# Side-chain changes in an antibody Fv against a Complex 1 LYR protein

The target is a Complex 1 LYR protein domain-containing protein from Percomorphaceae.

Target sequence: MASPLRGEVIRLYKNLLYLGREYPQGSAYFRERLKSAFMKHKDVTDPEKIKKLVARGNFVIKELEALYFLRKYRAIKKRYYEPEK

Starting Fv, numbered sequentially along each chain: VH: DVQLQESGPSLVKPSQTLSLTCSVTGDSIDNDSWSWIRKFPGNRLEYMGYVLNFGITYYNPSLKSRISITRDTSKNQYYLDLNSVTTEDTATYYCANLRLNYWGQGTLVTVSA VL: DIVLTQSPATLSVTPGNSVSLSCRASQSIDDNLHWYQQKSHESPRLLIKYADELESGIPSRFRGRGRGTRFRLSINSVETEDFGMYFCQQDDRGKFTFGGGTKLEIK

A model of the two together, with the target as the first chain:
């Protein structure tokens, strides 16, 4: 039915599961919160509401990347790829 | 620009729940993640926890059984609940964004019989 | 947990002199160390992010350095508005802690 949106939702879920493995409060906690959030919205069928929920989920991915990977990437980048400015 | 303002009681009795509100203006709370910090008498700061989108939280382990941080996008607010307070919880409480570059003014909460 | 130890607890200085404040981490945090100033009756203010990046609007007399477990904040030619509390803060791996603070006071 909404095939492009279904693919986005599945990709979002998988990405959040992956990032949640390193969550500071623990991976089990993050998985339970993620499951709860998806179950809370499982009956939403309006494409515009689904798009907004997916956008919020993708923002969480960016927040987690900023907490874990952007800081690590930035430190590595500064050390090896961006000498003195 | 983003501005944060704490509100709530200035006096709470021991064993009660301390409840604070942070009102955010200048941007939607959906565009950042949000923190609570407190400063004790004697100028020690303690990071209490944060809330991400969808209510995903991190809490300082020393507070884990007593703390709850929640949010409400429709009011553009987020909240601190700290259960079972004692006089040791007397502090100035600050709201801030996740990166701690925007801070509220702080609100003094005294826990006293 | 990562513990940040700040020293000295109090530092007395005559305006115009330079000072250096120490922050040590119990384990390596790379450059995930930030410095804040808090004056009486004010909220904390970010001075330095990621060990050595000066925040916009902060005077250039403030300078941060360090990596790993040892970090320093330097203030060249201390001005009267610089007196107050200074805190280091780390956020490595999404876990946030503060140091105990250094009080900078007039000699």
């Amino acid at each position: 039915m909404a095939s492009p949106l279904r693919g986005e939702v599945i990709r979002l879920y998988k990405n959040l599961l992956y990032l949640g493995r390193e969550y500071p409060q623990g991976s089990a906690y993050f998985r339970e919160r993620l499951k709860s959030a998806f179950m809370k919205h499982k009956d939403v069928t309006d494409p515009e509401k689904i798009k907004k929920l997916v956008a919020r989920g993708n923002f969480v991915i960016k927040e987690l990347e900023a907490l874990y990977f952007l800081r690590k990437y930035r430190a590595i980048k500064k050390r090896y790829y961006e000498p003195e400015k | 620009d983003v501005q944060l303002q704490e509100s709530g009681p200035s006096l709470v009795k021991p064993s009660q729940t301390l409840s604070l509100t942070c009102s955010v203006t200048g941007d939607s709370i959906d565009n950042d993640s949000w923190s609570w910090i407190r400063k004790f008498p004697g100028n020690r700061l303690e990071y209490m926890g944060y809330v991400l989108n969808f209510g995903i939280t991190y809490y300082n382990p020393s507070l884990k059984s007593r703390i709850s941080i929640t949010r409400d996008t429709s009011k553009n607010q987020y909240y601190l609940d700290l259960n079972s307070v004692t006089t040791e919880d007397t502090a100035t409480y600050y709201c801030a964004n996740l990166r701690l570059n925007y801070w509220g003014q702080g609100t003094l909460v005294t826990v006293s019989a | 947990d990562i513990v940040l130890t700040q020293s000295p607890a109090t530092l007395s200085v005559t305006p115009g002199n330079s000072v250096s404040l120490s922050c040590r981490a119990s384990q390596s945090i790379d450059d995930n160390l930030h410095w804040y100033q808090q004056k009486s009756h004010e909220s904390p203010r970010l001075l330095i992010k990621y060990a050595d990046e000066l925040e916009s609007g902060i005077p250039s007399r403030f300078r941060g350095r360090g990596r790993g477990t040892r970090f320093r904040l330097s203030i060249n030619s201390v001005e009267t508005e610089d007196f107050g509390m200074y805190f280091c803060q780390q956020d490595d791996r999404g876990k946030f802690t503060f140091g105990g603070g250094t009080k900078l006071e007039i000699k």

Nothing here is measured in a laboratory: every structure and outcome is a computed prediction.

## Variant 1

Heavy-chain Asn53Gln, Thr57Ser and Tyr58Phe alter CDR-H2. Asn53 hydrogen-bonds to target Arg56, Thr57 to target Tyr23 and Tyr29, and Tyr58 rests against target Pro24 and Gln25.

Compared with its parent, the starting design, the variant shows a predicted loss of affinity and is set aside. Its placement is too uncertain to reveal which of these conservative changes is responsible.

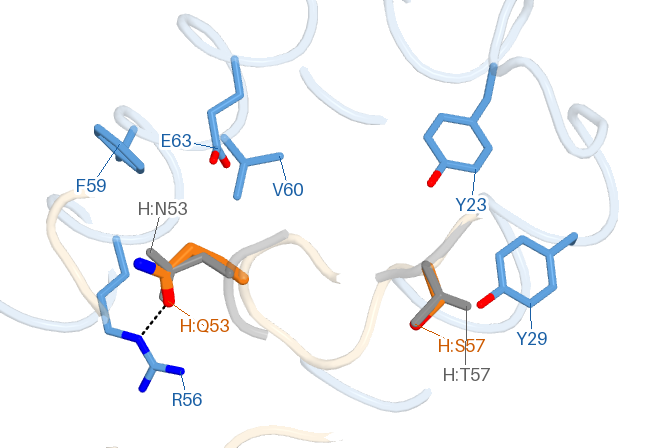
Heavy-chain Asn53Gln and Thr57Ser near target Tyr23, Tyr29 and Arg56, with old side chains gray, new ones orange and target residues blue. In every panel, a dashed line is a polar contact in that particular model; the discussion ignores those that don't recur across predictions.

## Variant 2

Heavy-chain Asp32Leu (CDR-H1) and Tyr59Pro (CDR-H2) accompany light-chain Gly94Leu (CDR-L3). Asp32 grazes target Phe59 and Glu63, the Tyr59 backbone hydrogen-bonds to target Gln25, and Gly94 brushes target Pro24 and Leu67.

Predicted binding falls sharply, and the parent stays. No reliable arrangement emerges. Proline lacks an amide hydrogen and could disrupt the backbone bond, while leucine may crowd the space around glycine.

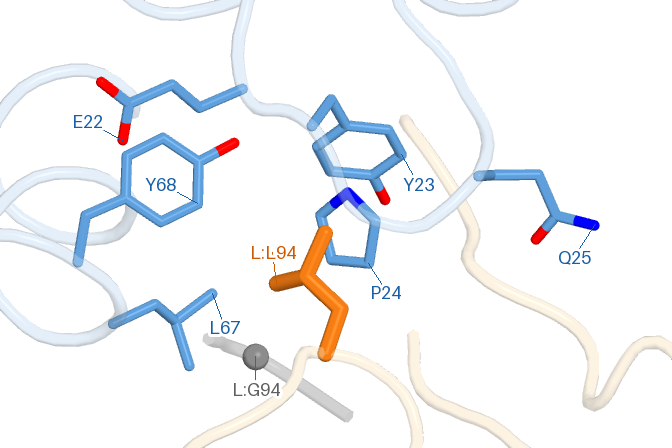
Light-chain Gly94Leu, laid onto the parent's pose, near target Pro24 and Leu67.

## Variant 3

Heavy-chain Asp32Ser shortens the residue skimming target Phe59 and Glu63. Light-chain Lys95Gln neutralizes a CDR-L3 side chain lying against target Pro24.

In the model, the pair appears to leave the binder worse at binding, and neither is kept. Each removes a charge, but without a dependable structure the cause remains open.

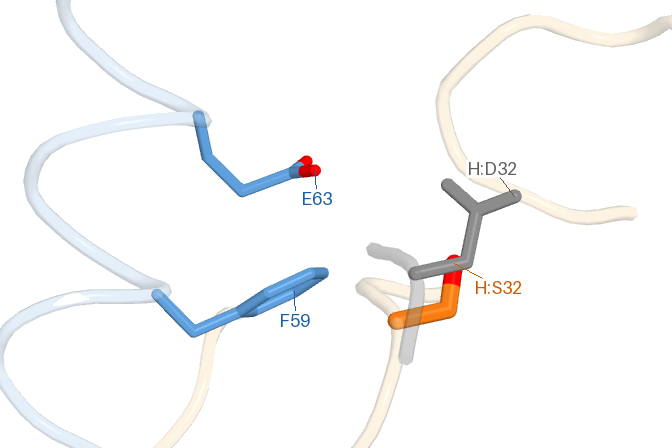
Heavy-chain Asp32Ser beside target Phe59 and Glu63.

## Variant 4

Heavy-chain Ile56Arg and Tyr59Arg join light-chain Gly94Ala. Ile56, in CDR-H2, nestles against target Tyr23 and Phe30. Tyr59 bonds through its backbone to target Gln25, and Gly94 lightly contacts target Pro24 and Leu67.

These changes severely compromise predicted affinity and are dropped. The complex cannot be placed with confidence. Arginine at 56 is a plausible culprit, since it brings positive charge to an aromatic patch near target Arg33.

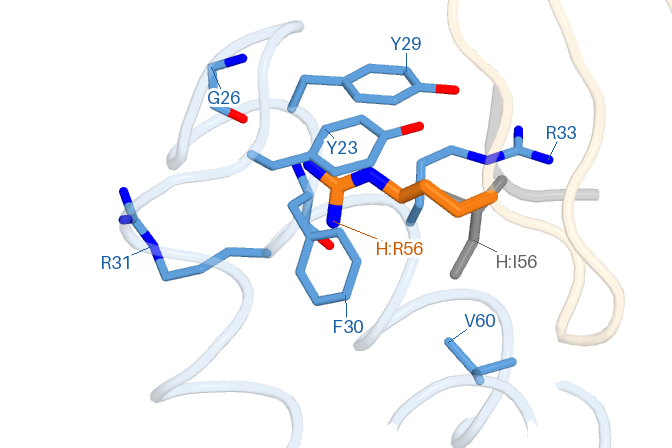
Heavy-chain Ile56Arg, laid onto the parent's pose, near target Tyr23, Phe30 and Arg33.

## Variant 5

Heavy-chain Leu52Met and Thr57Ile both fall in CDR-H2. Leu52 just reaches target Tyr23, Glu63 and Leu64. Thr57 bonds through its backbone to target Tyr23 and Tyr29, and through its hydroxyl to Tyr29.

The variant is expected to hold the target less well than the parent, which stays. No trustworthy geometry results. Isoleucine's extra bulk or methionine's flexibility might unsettle the loop.

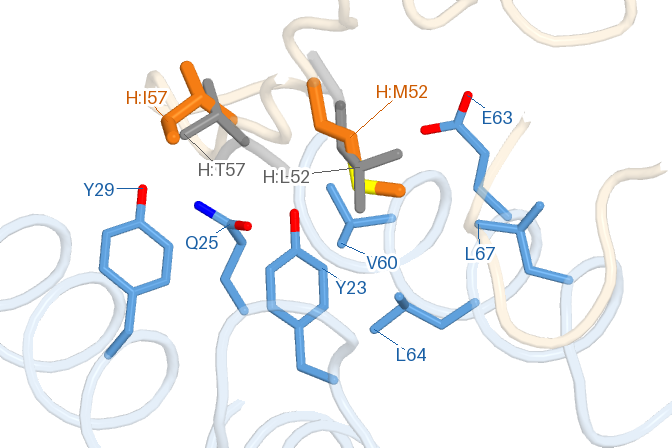
Heavy-chain Thr57Ile and Leu52Met near target Tyr23, Tyr29, Glu63 and Leu64.

## Variant 6

Heavy-chain Gly55Asp (CDR-H2) comes with light-chain Asp30Ser (CDR-L1) and Lys95Arg. The Gly55 backbone hydrogen-bonds to target Arg33, Asp30 has no steady partner, and Lys95 lies against target Pro24.

This combination ends up with better predicted binding and becomes the parent. Arg95 keeps the Pro24 contact and adds a hydrogen bond to its backbone, while Ser30 meets target Arg71. Asp55 only skims target Tyr29 and Arg33, and heavy-chain Ser33 loses its backbone bond to target Glu63. The new light-chain contacts may outweigh these losses, though no change is tested alone.

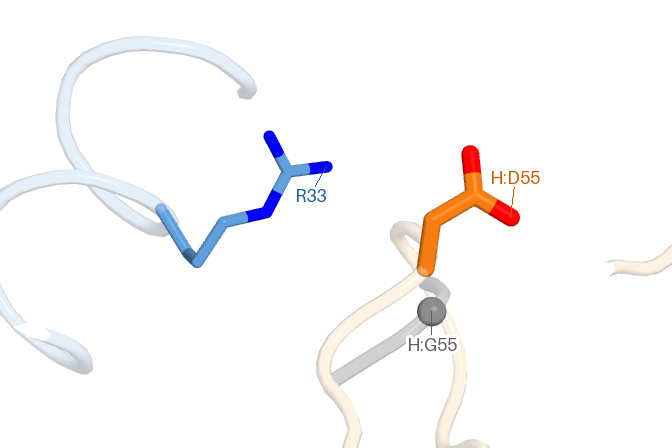
Heavy-chain Gly55Asp beside target Arg33.

## Variant 7

Light-chain Tyr50Asn replaces a CDR-L2 ring that leans on target Arg74.

Relative to the parent, the variant loses predicted affinity and is discarded. Asn50 finds no steady partner, and light-chain Asp31 loses its salt bridge to Arg74. A new backbone bond between light-chain Gly94 and target Leu67 does not compensate. The ring probably gives the arginine a broad surface to lie on and may position it for the salt bridge.

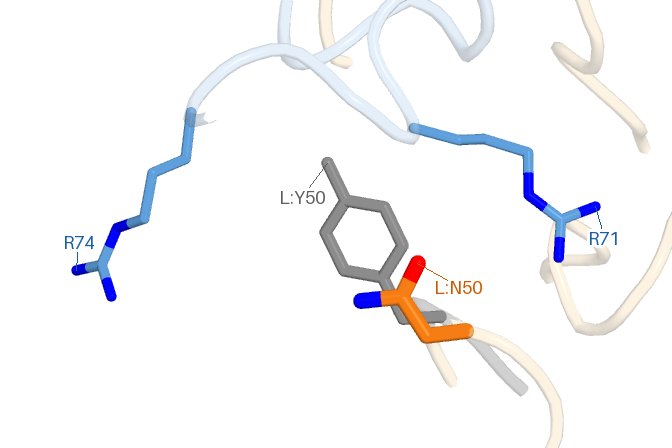
Light-chain Tyr50Asn near target Arg71 and Arg74.

## Variant 8

Heavy-chain Asp55Gly restores glycine where aspartate skims target Tyr29 and Arg33. Light-chain Asn32Ser (CDR-L1) shortens a residue grazing target Leu67 and Arg71, and light-chain Asp91Ser (CDR-L3) shortens one pressed against Leu67.

Computed binding goes down, so the parent stands. Gly55 regains its backbone bond to Arg33, but Ser32 only brushes Arg71 and Ser91 scarcely reaches Leu67. Thinner packing may contribute, as may removing two negative charges from a binder facing several arginines.

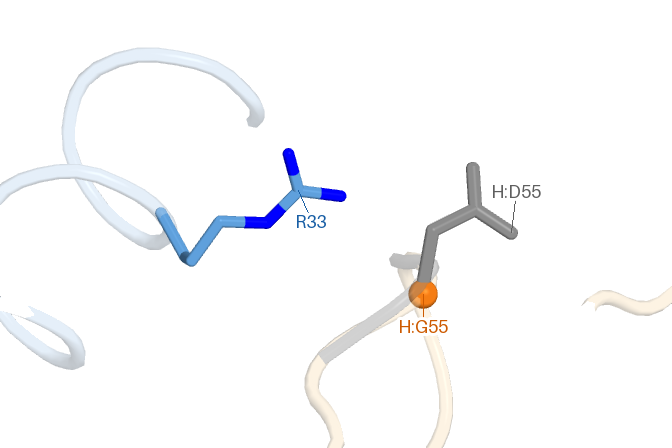
Heavy-chain Asp55Gly beside target Arg33.

## Variant 9

Heavy-chain Asn53Val replaces an amide that both contacts and hydrogen-bonds to target Arg56. Light-chain Arg93Ala truncates a CDR-L3 residue that rests on target Tyr68 and shares a backbone bond with target Leu67.

The modelled binder appears far worse at binding and is not kept. Its placement is unreliable, but valine cannot make asparagine's side-chain bond, and alanine offers Tyr68 little surface. Both replacements of Asn53 so far occur in weaker predictions, suggesting that its length and polarity matter.

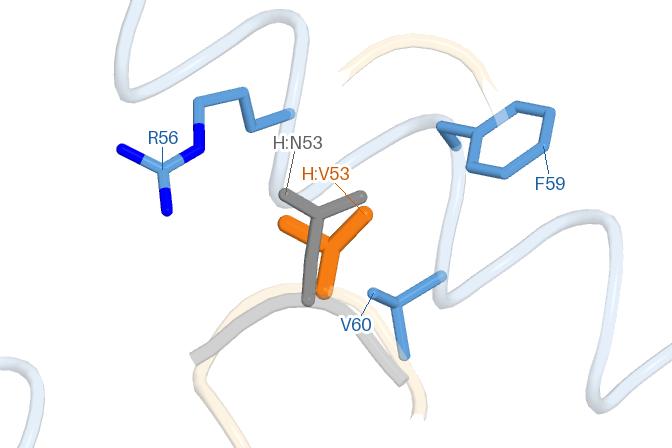
Heavy-chain Asn53Val near target Arg56, Phe59 and Val60.

## Variant 10

Heavy-chain Ser33Asn enlarges a CDR-H1 residue hydrogen-bonded to target Glu63. Heavy-chain Thr57Ser removes a methyl group beside target Tyr23 and Tyr29.

The pair boosts predicted affinity and is carried forward. Asn33 now lies against target Phe59, and Ser57 keeps the backbone bonds but loses the side-chain bond to Tyr29. Heavy-chain Leu52 settles against target Tyr23 and heavy-chain Asp55 gains a backbone bond to target Arg33, although heavy-chain Phe54 leaves target Leu53. CDR-H2 may be seating better. Thr57Ser also appears in variant 1, so its presence alone does not decide the outcome.

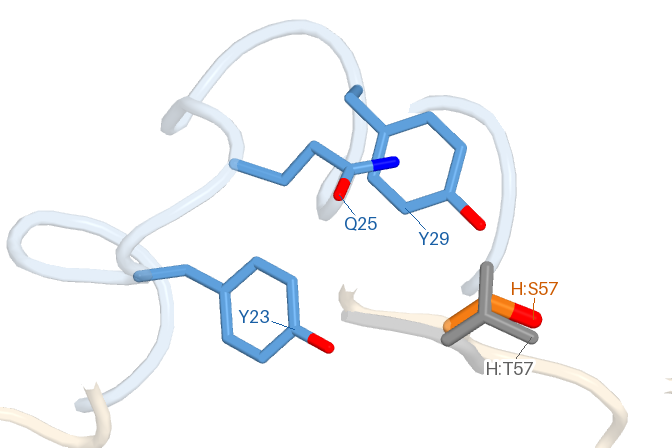
Heavy-chain Thr57Ser near target Tyr23, Gln25 and Tyr29.

## Variant 11

Heavy-chain Asp32Leu replaces an acid that now touches target Phe59 and sits near the like-charged target Glu63. Light-chain Phe96Ile removes a CDR-L3 ring from target Leu67.

The variant is predicted to grip less well than the parent, which is retained. Leu32 keeps the Phe59 contact, but Ile96 has no steady partner. Light-chain Asp31 and Asn32 lose bonds to target Lys78 and Arg74, respectively, and heavy-chain Leu52 leaves target Tyr23. Light-chain Gly94 gains a backbone bond to Leu67. Losing the ring's reach may loosen the wider interface.

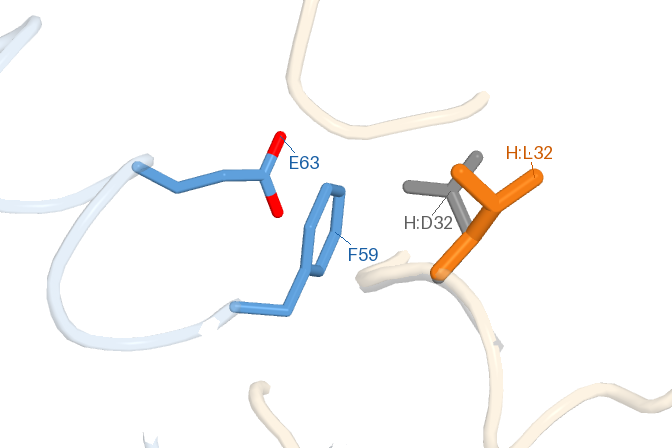
Heavy-chain Asp32Leu beside target Phe59 and Glu63.

## Variant 12

Heavy-chain Asp32Ser, Ile56Leu and Ser57Thr come together. Asp32 touches target Phe59 near Glu63, Ile56 fits against target Tyr23, Phe30 and Arg33, and the Ser57 backbone bonds to target Tyr23 and Tyr29.

The binder ends up weaker in the prediction, and the changes are dropped. Thr57 recovers the side-chain bond to Tyr29, but Ser32 scarcely meets Phe59 and Leu56 loses Tyr23. Isoleucine's branching close to the backbone may suit this aromatic patch better than leucine's shape.

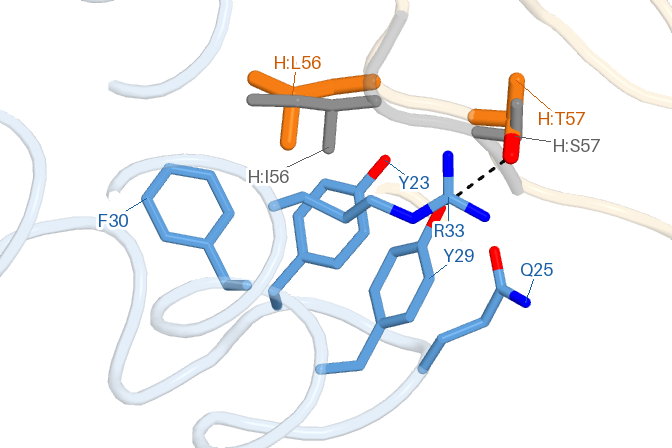
Heavy-chain Ile56Leu and Ser57Thr near target Tyr23, Tyr29, Phe30 and Arg33.

## Variant 13

Heavy-chain Arg99Lys (CDR-H3) joins light-chain Arg93Asn and Arg95Lys. Arg99 lies along target Glu63 and forms a salt bridge with it. Arg93 shares a backbone bond with target Leu67, close to the like-charged target Arg71. Arg95 touches target Pro24 and bonds to its backbone.

Against the parent, the variant shows a large predicted loss of affinity and is set aside. Lys99 keeps the salt bridge without the packing, and Lys95 keeps the packing without the hydrogen bond. Asn93 retains its backbone bond and meets target Tyr68. Arginine's broad guanidinium group may thus supply more than charge at 99 and 95.

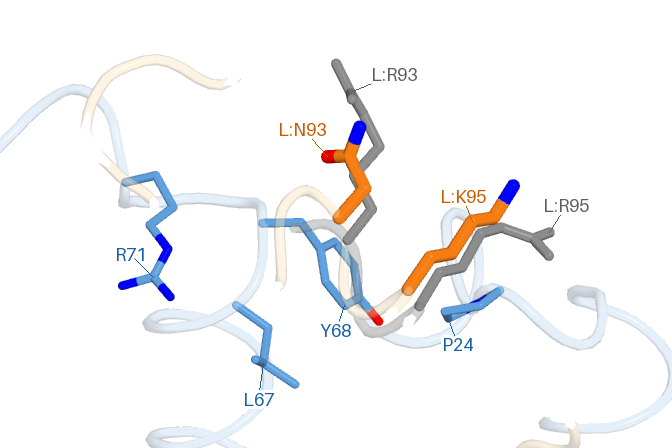
Light-chain Arg93Asn and Arg95Lys near target Pro24, Leu67, Tyr68 and Arg71.

## Variant 14

Heavy-chain Ser57Ala removes the hydroxyl from a residue whose backbone bonds to target Tyr23 and Tyr29.

Predicted binding stays about level, and the parent keeps serine. Ala57 makes the same bonds, suggesting that this position works through its main chain and needs no hydroxyl.

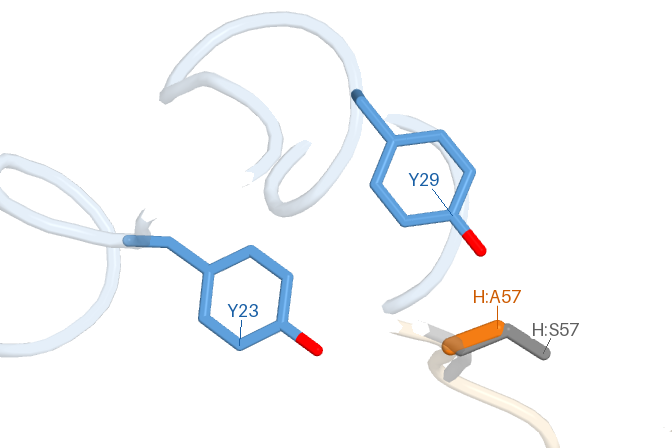
Heavy-chain Ser57Ala beside target Tyr23 and Tyr29.

## Variant 15

Light-chain Asp92Tyr replaces a CDR-L3 acid that lies against target Arg71 and forms a salt bridge with it.

In the model, the change appears to leave the binder better at binding, and it enters the parent. Tyr92 merely brushes target Leu67, and light-chain Asp31 loses its bridge to target Lys78, so direct contacts do not explain the gain. Light-chain Arg93 no longer sits close to Arg71, however, and relief of that repulsion may help.

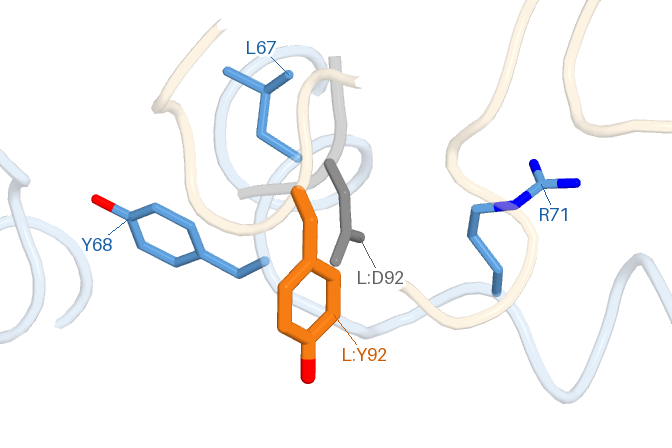
Light-chain Asp92Tyr near target Leu67, Tyr68 and Arg71.

## Variant 16

Heavy-chain Asp32Glu lengthens the acid near target Glu63. Light-chain Asp52Ser alters a CDR-L2 residue that now has no steady partner.

The pair leaves predicted affinity essentially unchanged, and the parent stays. Glu32 remains near Glu63 and Ser52 makes no lasting contact, consistent with the flat result.

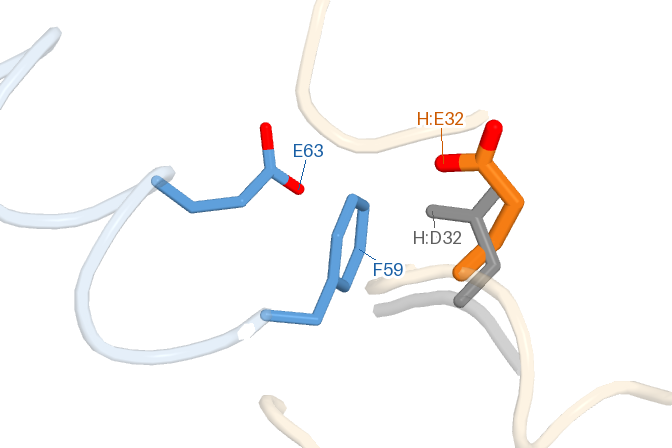
Heavy-chain Asp32Glu beside target Phe59 and Glu63.

## The resulting design and the target's preferences

The best design is variant 15: VH: DVQLQESGPSLVKPSQTLSLTCSVTGDSIDNDNWSWIRKFPGNRLEYMGYVLNFDISYYNPSLKSRISITRDTSKNQYYLDLNSVTTEDTATYYCANLRLNYWGQGTLVTVSA VL: DIVLTQSPATLSVTPGNSVSLSCRASQSISDNLHWYQQKSHESPRLLIKYADELESGIPSRFRGRGRGTRFRLSINSVETEDFGMYFCQQDYRGRFTFGGGTKLEIK

It carries heavy-chain Ser33Asn, Gly55Asp and Thr57Ser with light-chain Asp30Ser, Asp92Tyr and Lys95Arg. Its predicted binding far exceeds that of the start, although the modelled interface is only moderately confident.

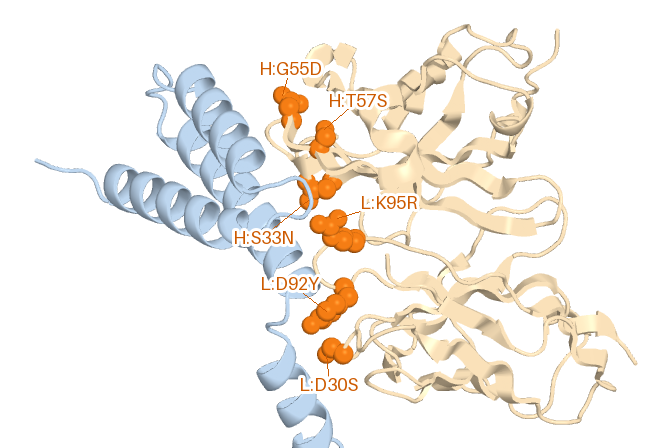
The final complex, with the target pale blue, the binder pale orange and side chains differing from the start as orange spheres.

On the heavy chain, the predictions favor hydrophobic Leu52 and Ile56 against target Tyr23, with Ile56 also reaching Phe30 and Arg33. The backbones at heavy-chain 55, 57 and 59 bond to the target, and serine or alanine suffices at 57. Target Arg56 is met by heavy-chain Asn53, Phe54 and Asp30, and target Glu63 by heavy-chain Arg99 and Asn33, which hydrogen-bonds to it in this design.

On the light chain, they favor Arg95 at target Pro24, Phe96 and Asp91 against target Leu67, and the aromatic Tyr50 against target Arg74. Light-chain Asp31 pairs with target Arg71 and Arg74, while light-chain 92 fares better as tyrosine than as another aspartate.

The clearest change to avoid is replacing light-chain Tyr50 with a small polar residue. Evidence from combined changes also argues against lysine in place of the interface arginines, proline or arginine within the backbone-bonded stretch of CDR-H2, and replacing heavy-chain Asn53, heavy-chain Ile56 or light-chain Phe96. Throughout, the predictions favor keeping close packing and backbone bonds over simply adding polar contacts.